The target is a gamma carbonic anhydrase family protein from Peptostreptococcaceae: MIKSFCGIEPQIEESVYVSESADIIGKVKIGKNSSVWYNAVVRGDDEEIIIGENTNIQDGSVLHGEEKTIIGNNVTVGHRAIVHGAKIGDNSLIGMGAIVLDGAEIGEHCLVGAGALVTSNKKFEDGMLIIGSPAKAIRPLTDEEKKNLEKSADLYVKTAEEHK

Our starting design is a 76-residue minibinder: GISIELIQSFVRNSRDEVRAYLRDGLPEHAENIRDIYHSVFEDLKEQMGGRDPEALAENDEMFAEMMEEVEEALAR

Predicted starting complex, target first:
Amino acid sequence: MIKSFCGIEPQIEESVYVSESADIIGKVKIGKNSSVWYNAVVRGDDEEIIIGENTNIQDGSVLHGEEKTIIGNNVTVGHRAIVHGAKIGDNSLIGMGAIVLDGAEIGEHCLVGAGALVTSNKKFEDGMLIIGSPAKAIRPLTDEEKKNLEKSADLYVKTAEEHK
Amino acid sequence: GISIELIQSFVRNSRDEVRAYLRDGLPEHAENIRDIYHSVFEDLKEQMGGRDPEALAENDEMFAEMMEEVEEALAR
């Protein structure tokens, strides 16, 4: 459901796909062509949650935090990921089951591998492969890998149209 | 340095993610993420410099299985 909290309602662009089982609450902004999938929770009842354009928040994921949660453009947030009070740069991919905690900053065109744990206040530069628990930057991504991160977001925009 | 445990965890998590996309009926998404993860795995394997060949062979088999699963789904 989409719900106001303390008189503040989510601001969701018309083109956004919101599944019937997603919960979006309070101080939330979602940009054009983004999507929020089944059983995802986007709860802006403490700090604001900002989601850019062409970004997908996949099934069972949780966005919340005691600091602002800022997700850029063309980002994939994989199944059951948690982004809690963190910043994710444009064109990055958060793998399924990954956890990104308060104060963390993920740059643009980064891959956070499935199941990774990005601990509080960790800062990662643009274009990095980030894996493990606790997560570490292993190497820069190749140009082909970066193109495939962008493709992930593009595929989900197309998939969301099929679910409307 | 890269540990064998990190690589094994990465490969298992990657397989689970690819399979999740396949179960969702999204074979093009599965193909895309598999290609990224295979590229990463080949590089991590190279960084091991020949260490732990039996463990790496098991990971090679996991990727071969993922490749078949994705190709089969794309053919449907």

The target offers hydrophobic strand residues (Leu129, Ile131, Ile138) alongside Arg139, loops bearing His79, Met96 and Ala114, and a helical surface from Glu145 to Thr159. The binder's first helix runs from the strands across the loops, while its second meets the helical surface and returns to the strands.

All structures and outcomes here are computed, with no assay behind them. Each round mutates the parent sequence, meaning the best binder so far.

## Round 1

After p.Phe10Trp and p.Leu26Val, is the binder predicted to attach better? No, much less well.

Trp10 keeps the contact with target Ile131, but the shorter Val26 scarcely reaches target Tyr156 and Thr159. Binder Tyr21 also trades target Met96 for His79. Lost packing may matter, though either mutation could be responsible.

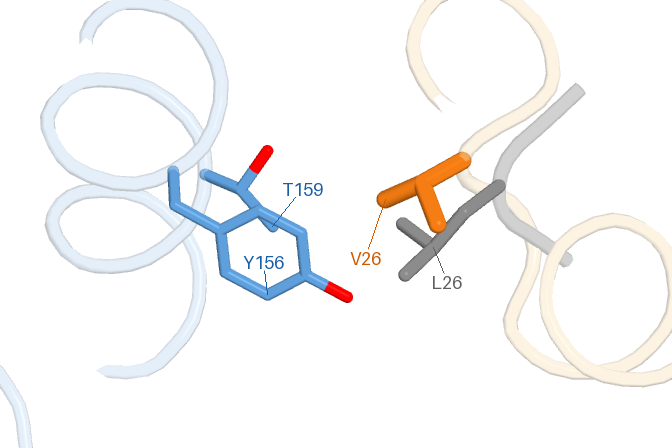
The p.Leu26Val site, with the old side chain gray, the new one orange, and target Tyr156 and Thr159 blue. Only one of the repeated predictions is pictured each time, with dashes for its possible hydrogen bonds; the discussion ignores those that don't recur across predictions.

## Round 2

Would p.Glu17Lys with p.Leu26Glu change predicted binding? Yes, it becomes far weaker.

In the parent sequence, Glu17 hydrogen-bonds to the backbone of target Met96, and Leu26 rests against target Tyr156 and Thr159. Reversing one charge and introducing another plausibly disrupts both patches, but the variant cannot be placed reliably.

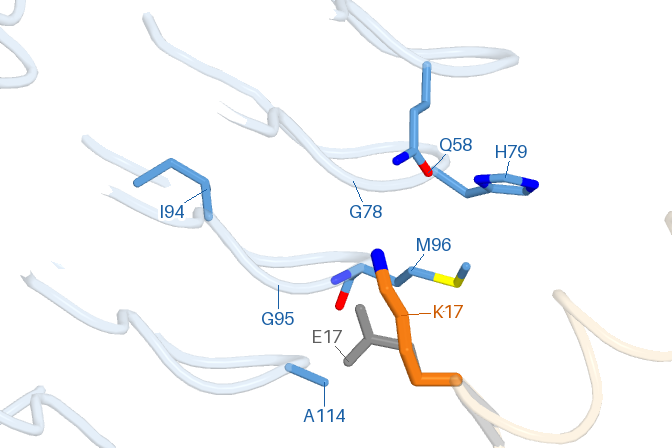
The p.Glu17Lys variant laid onto the parent's pose, near target Gln58, His79, Met96 and Ala114.

## Round 3

Is p.Phe10Tyr with p.Val40Ala a predicted gain, a loss, or neutral? A loss.

Tyr10 still meets target Ile131, whereas Ala40 only grazes target Leu129, which valine covered. Binder Asn32 also loses its hydrogen bond to target Asn148. Alanine may be too small for this hydrophobic spot.

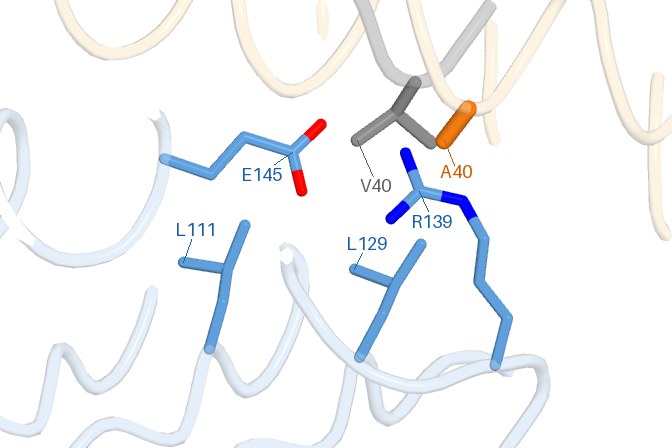
The p.Val40Ala site beside target Leu111, Leu129, Arg139 and Glu145.

## Round 4

What impact should we expect from p.Asp24Ser with p.Val40Phe? Strongly negative, most likely.

Ser24 gives up aspartate's hydrogen bond to target His79. Phe40 touches both Leu129 and Arg139 on the target, so reaching more surface does not rescue the pair. The missing bond or the ring's bulk could be the cost.

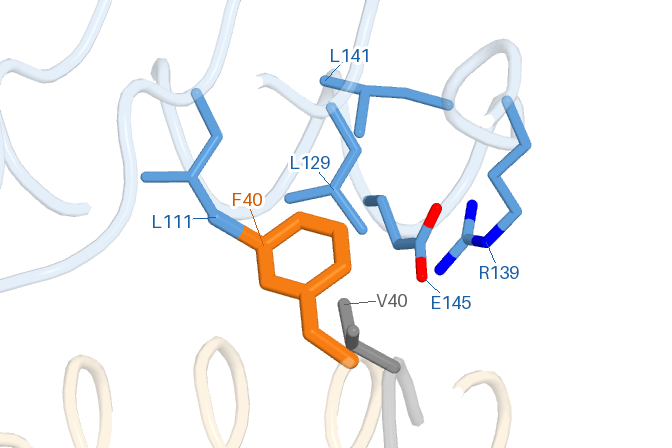
The p.Val40Phe site among target Leu111, Leu129, Arg139, Leu141 and Glu145.

## Round 5

True or false: with p.Leu6Val and p.Asn32Lys, predicted binding roughly equals the parent's? False; it is much worse.

Val6 retains contact with target Ile131. Lys32, however, loses the hydrogen bond to the backbone of target Asn148 and brings positive charge beside target Lys151, suggesting repulsion.

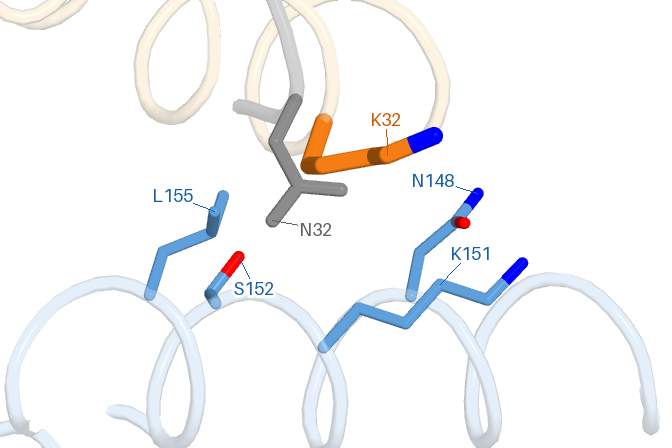
The p.Asn32Lys site with target Asn148, Lys151, Ser152 and Leu155.

## Round 6

Does modelled binding improve with p.Asn32Ser and p.Val40Ile? No, it stays about the same.

Ser32 preserves the bond to the backbone of target Asn148 and adds one to target Ser152, while Ile40 still covers target Leu129. Both replacements seem to do the old jobs. The starting design remains the parent sequence.

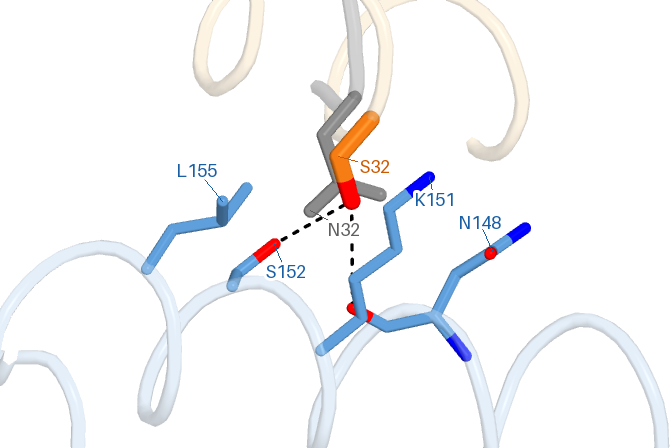
The p.Asn32Ser site with target Asn148, Lys151 and Ser152.

## Round 7

After p.Asp35Asn and p.Met67Lys, should we expect better attachment? Yes, it is predicted to attach better, and both mutations are carried forward.

Asp35 only brushed target Asn148, and neither Asn35 nor Lys67, on the third helix, holds a steady target contact. Binder Tyr37 gains a hydrogen bond to the backbone of target Ala114. The benefit may be indirect, and we cannot assign it to either mutation.

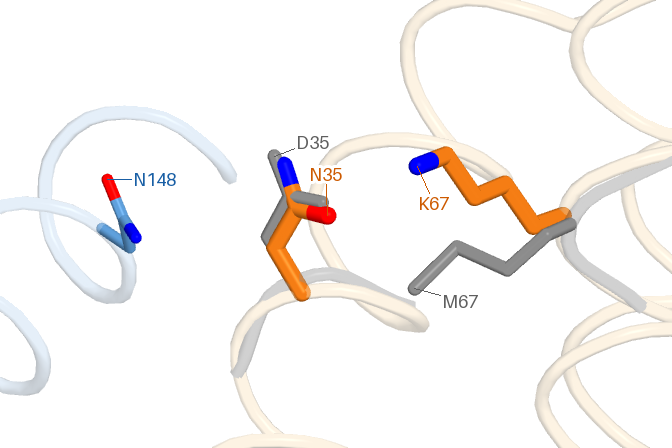
The p.Asp35Asn and p.Met67Lys sites, with target Asn148.

## Round 8

Would p.Ile2Met with p.Leu26Gln bind any differently from the new parent sequence? Yes, more weakly, by prediction.

Met2 keeps contact with target Ile138, and Gln26 hydrogen-bonds to target Tyr156, which leucine now only skims. But binder His29 and Tyr37 lose their bonds to target Thr159 and Ala114, and binder Ile33 leaves target Leu93. Those losses may outweigh the new bond.

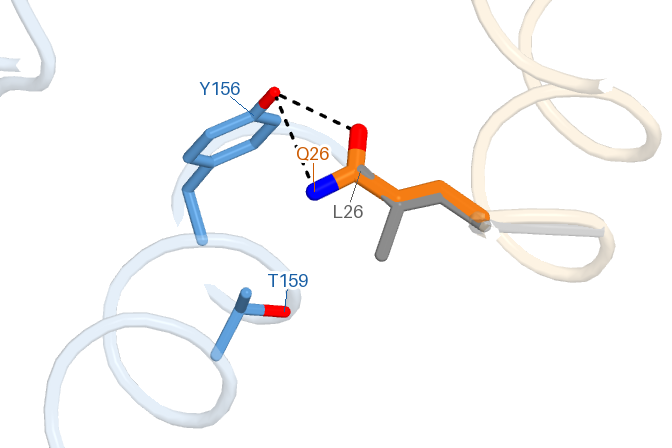
The p.Leu26Gln site beside target Tyr156 and Thr159.

## Round 9

Would you call p.Glu42Met with p.Gln47Arg a gain, a loss, or neutral? A predicted gain, and both join the parent sequence.

Position 42 has no lasting target contact before or after. Gln47 grazed target Ile138, while Arg47 sits near target Arg139, a normally unfavorable pairing of like charges. These contacts do not explain the improvement.

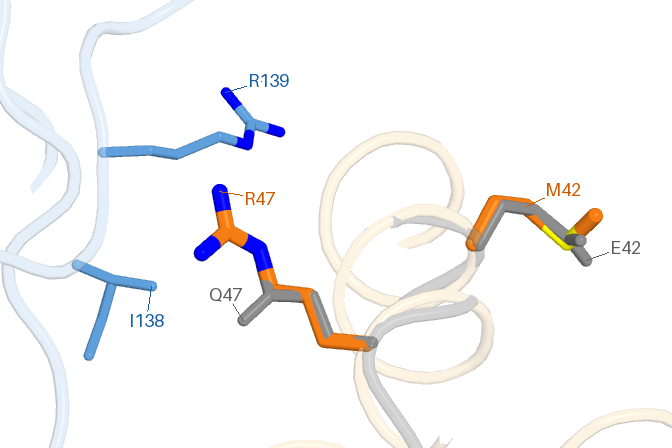
The p.Gln47Arg and p.Glu42Met sites, with target Ile138 and Arg139.

## Round 10

How would you describe the impact of p.Asn13Tyr with p.Arg47Ile? Most likely very negative, the prediction says.

Tyr13 lies against target Ala114 and Gly115 but lacks asparagine's hydrogen bond to the Ala114 backbone. Ile47 makes no steady contact. A small amide may suit this loop better than a ring, though removing Arg47 could also count.

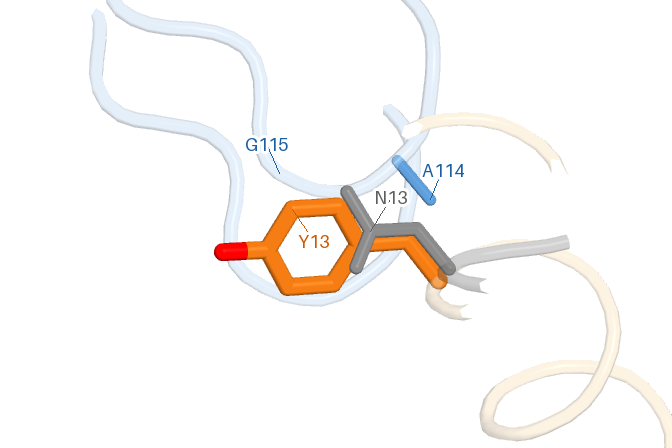
The p.Asn13Tyr site against target Ala114 and Gly115.

## Round 11

The variant with p.Asn32Asp and p.Val40Ile binds about like its parent: true or false? False; it is predicted to bind far worse.

No dependable pose emerges. In the parent, Asn32 bonds to the backbone of target Asn148 and Val40 meets target Leu129. Since Ile40 was tolerated alongside Ser32, suspicion falls on Asp32: unlike asparagine or serine, its charged side chain cannot donate a hydrogen bond.

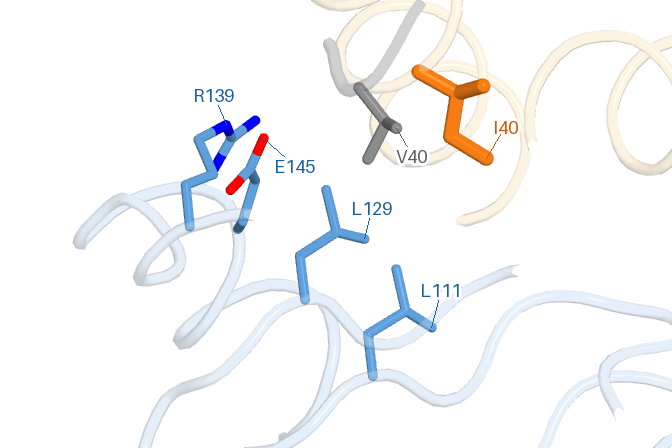
The p.Val40Ile variant laid onto the parent's pose, near target Leu111, Leu129, Arg139 and Glu145.

## Round 12

Is computed binding better with p.Asn35Gln and p.Tyr37Met? No, much worse.

Locally little changes: Gln35 brushes target Asn148, and Met37 still meets target Leu111. Elsewhere, despite some new packing, binder His29 loses its bond to target Thr159, and binder Ile33 and Leu44 leave target Leu93 and Ile131. Perhaps the rigid tyrosine ring helps seat the second helix.

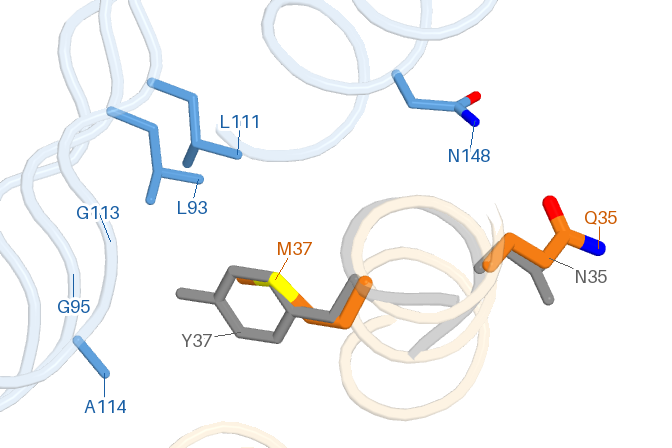
The p.Tyr37Met and p.Asn35Gln sites, with target Leu93, Leu111, Ala114 and Asn148.

## Round 13

After p.Tyr21Leu and p.Asp43Asn, is attachment predicted to improve? No, it is about as before, and the parent sequence stays.

Leu21 gives up tyrosine's hydrogen bond to target Gln58 and most of its packing. Asn43 replaces a salt bridge to target Arg139 with a hydrogen bond. New contacts, including a bond from binder His29 to the backbone of target Leu155, may compensate.

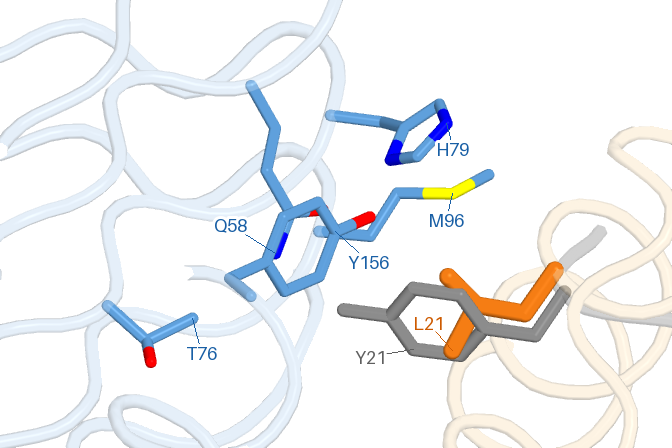
The p.Tyr21Leu site among target Gln58, His79, Met96 and Tyr156.

## Round 14

Would p.Ile2Val with p.Glu28Asn alter modelled binding? Yes, it weakens greatly.

Val2 still touches target Ile138, and Asn28 loses only a glancing contact with target Leu155. Yet the binder shifts, losing packing from Ala20, Ile33 and Leu44 to target Met96, Leu93 and Ile131. The local contacts do not reveal why it moves.

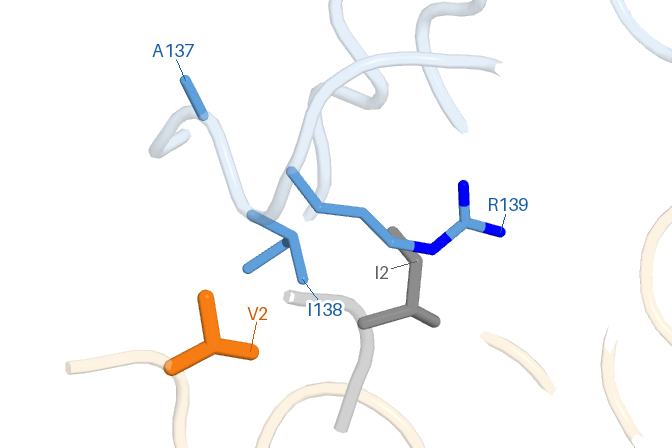
The p.Ile2Val site, with the old binder laid onto the new pose, near target Ala137, Ile138 and Arg139.

## Round 15

Gain, loss, or neutral for p.Leu6Ala with p.Ser14Gln? A large predicted loss.

Ala6 no longer reaches target Ile131, while Gln14 adds only a faint touch on target Gly113 and Ala114. Uncovering the hydrophobic strand is a plausible cause.

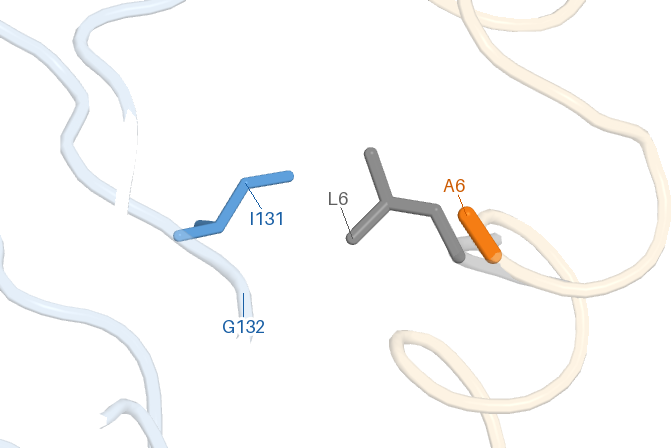
The p.Leu6Ala site beside target Ile131 and Gly132.

## Round 16

What is the expected impact of p.Glu17Lys with p.Glu28Arg? Sharply negative, most likely.

The parent's Glu17 bonds to the backbone of target Met96, while Glu28 hardly meets target Leu155. The variant's placement is uncertain, as in the earlier round with Lys17. That points toward position 17, where lysine cannot accept a hydrogen bond as glutamate can, although neither round isolates it.

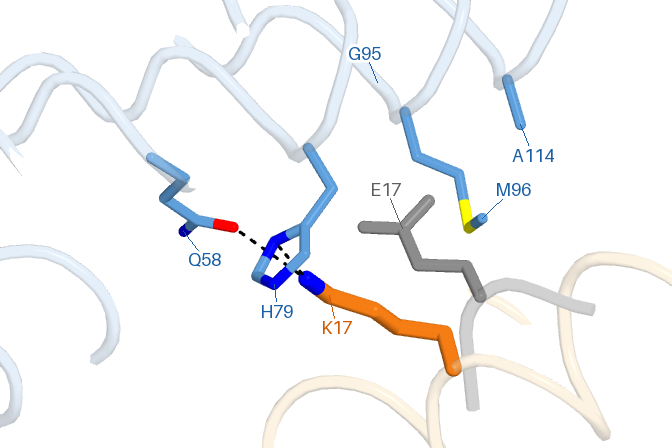
The p.Glu17Lys site with target Gln58, His79, Gly95, Met96 and Ala114.

## Round 17

Is it true that p.Asn13Val with p.Ala20Ile leaves predicted binding about equal? False; it falls steeply.

Val13 touches target Met96 and Ala114, but its side chain cannot hydrogen-bond. Ile20 meets target His79 instead of Met96, and binder Leu6 and Tyr21 lose contact with target Ile131 and Met96. Both the missing bond and the added bulk may contribute.

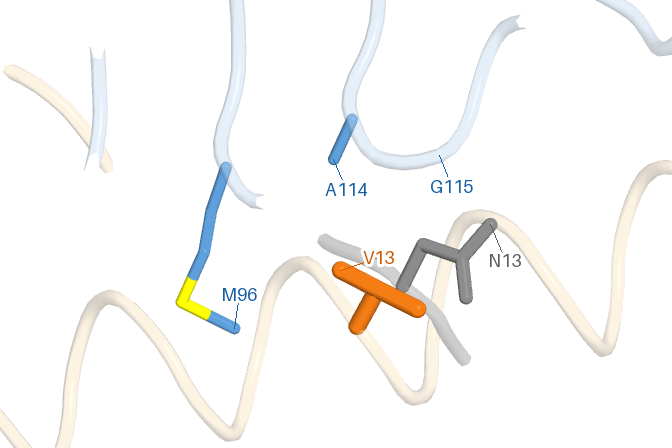
The p.Asn13Val site near target Met96, Ala114 and Gly115.

## Round 18

Does the binder do better with p.Phe10Tyr and p.Arg47Val? No, predicted binding is far worse.

Tyr10 stays on target Ile131, but binder Leu44 leaves it, and Val47 holds no steady contact. The drop exceeds that of the earlier Tyr10 variant, hinting that Arg47 matters, though the parent and partner mutation differ. Valine's poor fit in helices might play a part.

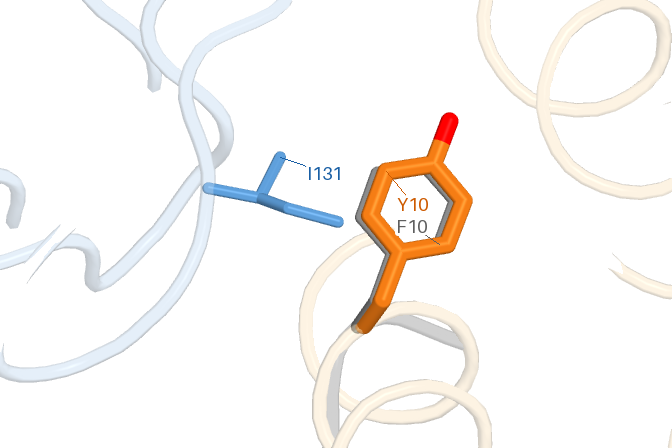
The p.Phe10Tyr site against target Ile131.

## What does this target want?

The best design carries p.Asp35Asn, p.Glu42Met, p.Gln47Arg and p.Met67Lys, and is predicted to bind far better than the start, with a confidently modelled interface: GISIELIQSFVRNSRDEVRAYLRDGLPEHAENIRNIYHSVFMDLKERMGGRDPEALAENDEMFAEMKEEVEEALAR

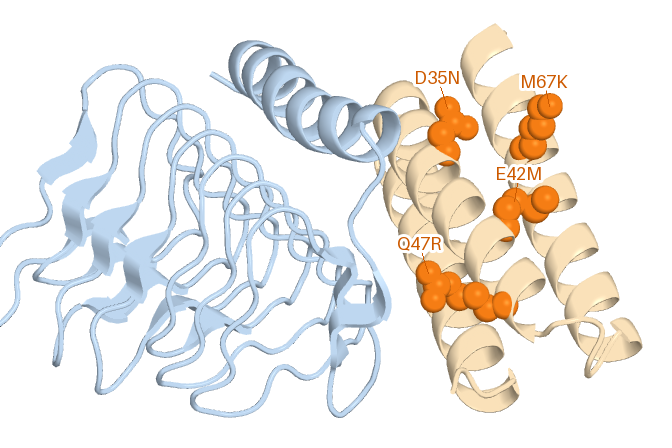
The final complex, with the target pale blue, the binder pale orange, and side chains that differ from the start as orange spheres.

The predictions favor hydrophobic cover for the target's strands: binder Ile2 on target Ile138, binder Leu6, Phe10 and Leu44 on target Ile131, and valine or isoleucine at binder position 40 on target Leu129. They also favor keeping binder Tyr37 against target Leu111, a small Ala20 by target Met96, and Leu26 by target Thr159.

They favor polar side chains that bond to the target's backbone: binder Asn13 to Ala114, Glu17 to Met96, and asparagine or serine at 32 to Asn148. Binder Asp24 and His29 add bonds to target His79 and Thr159, while binder Tyr21 and Asp43 appear replaceable, at least together.

Because mutations come in pairs, individual preferences remain inferences. Still, the predictions discourage lysine at binder position 17, lysine or aspartate at 32, hydrophobic replacements at 13, smaller residues at 6, and alanine or phenylalanine at 40. What they favor is keeping the central contacts while changing positions at the rim and beyond.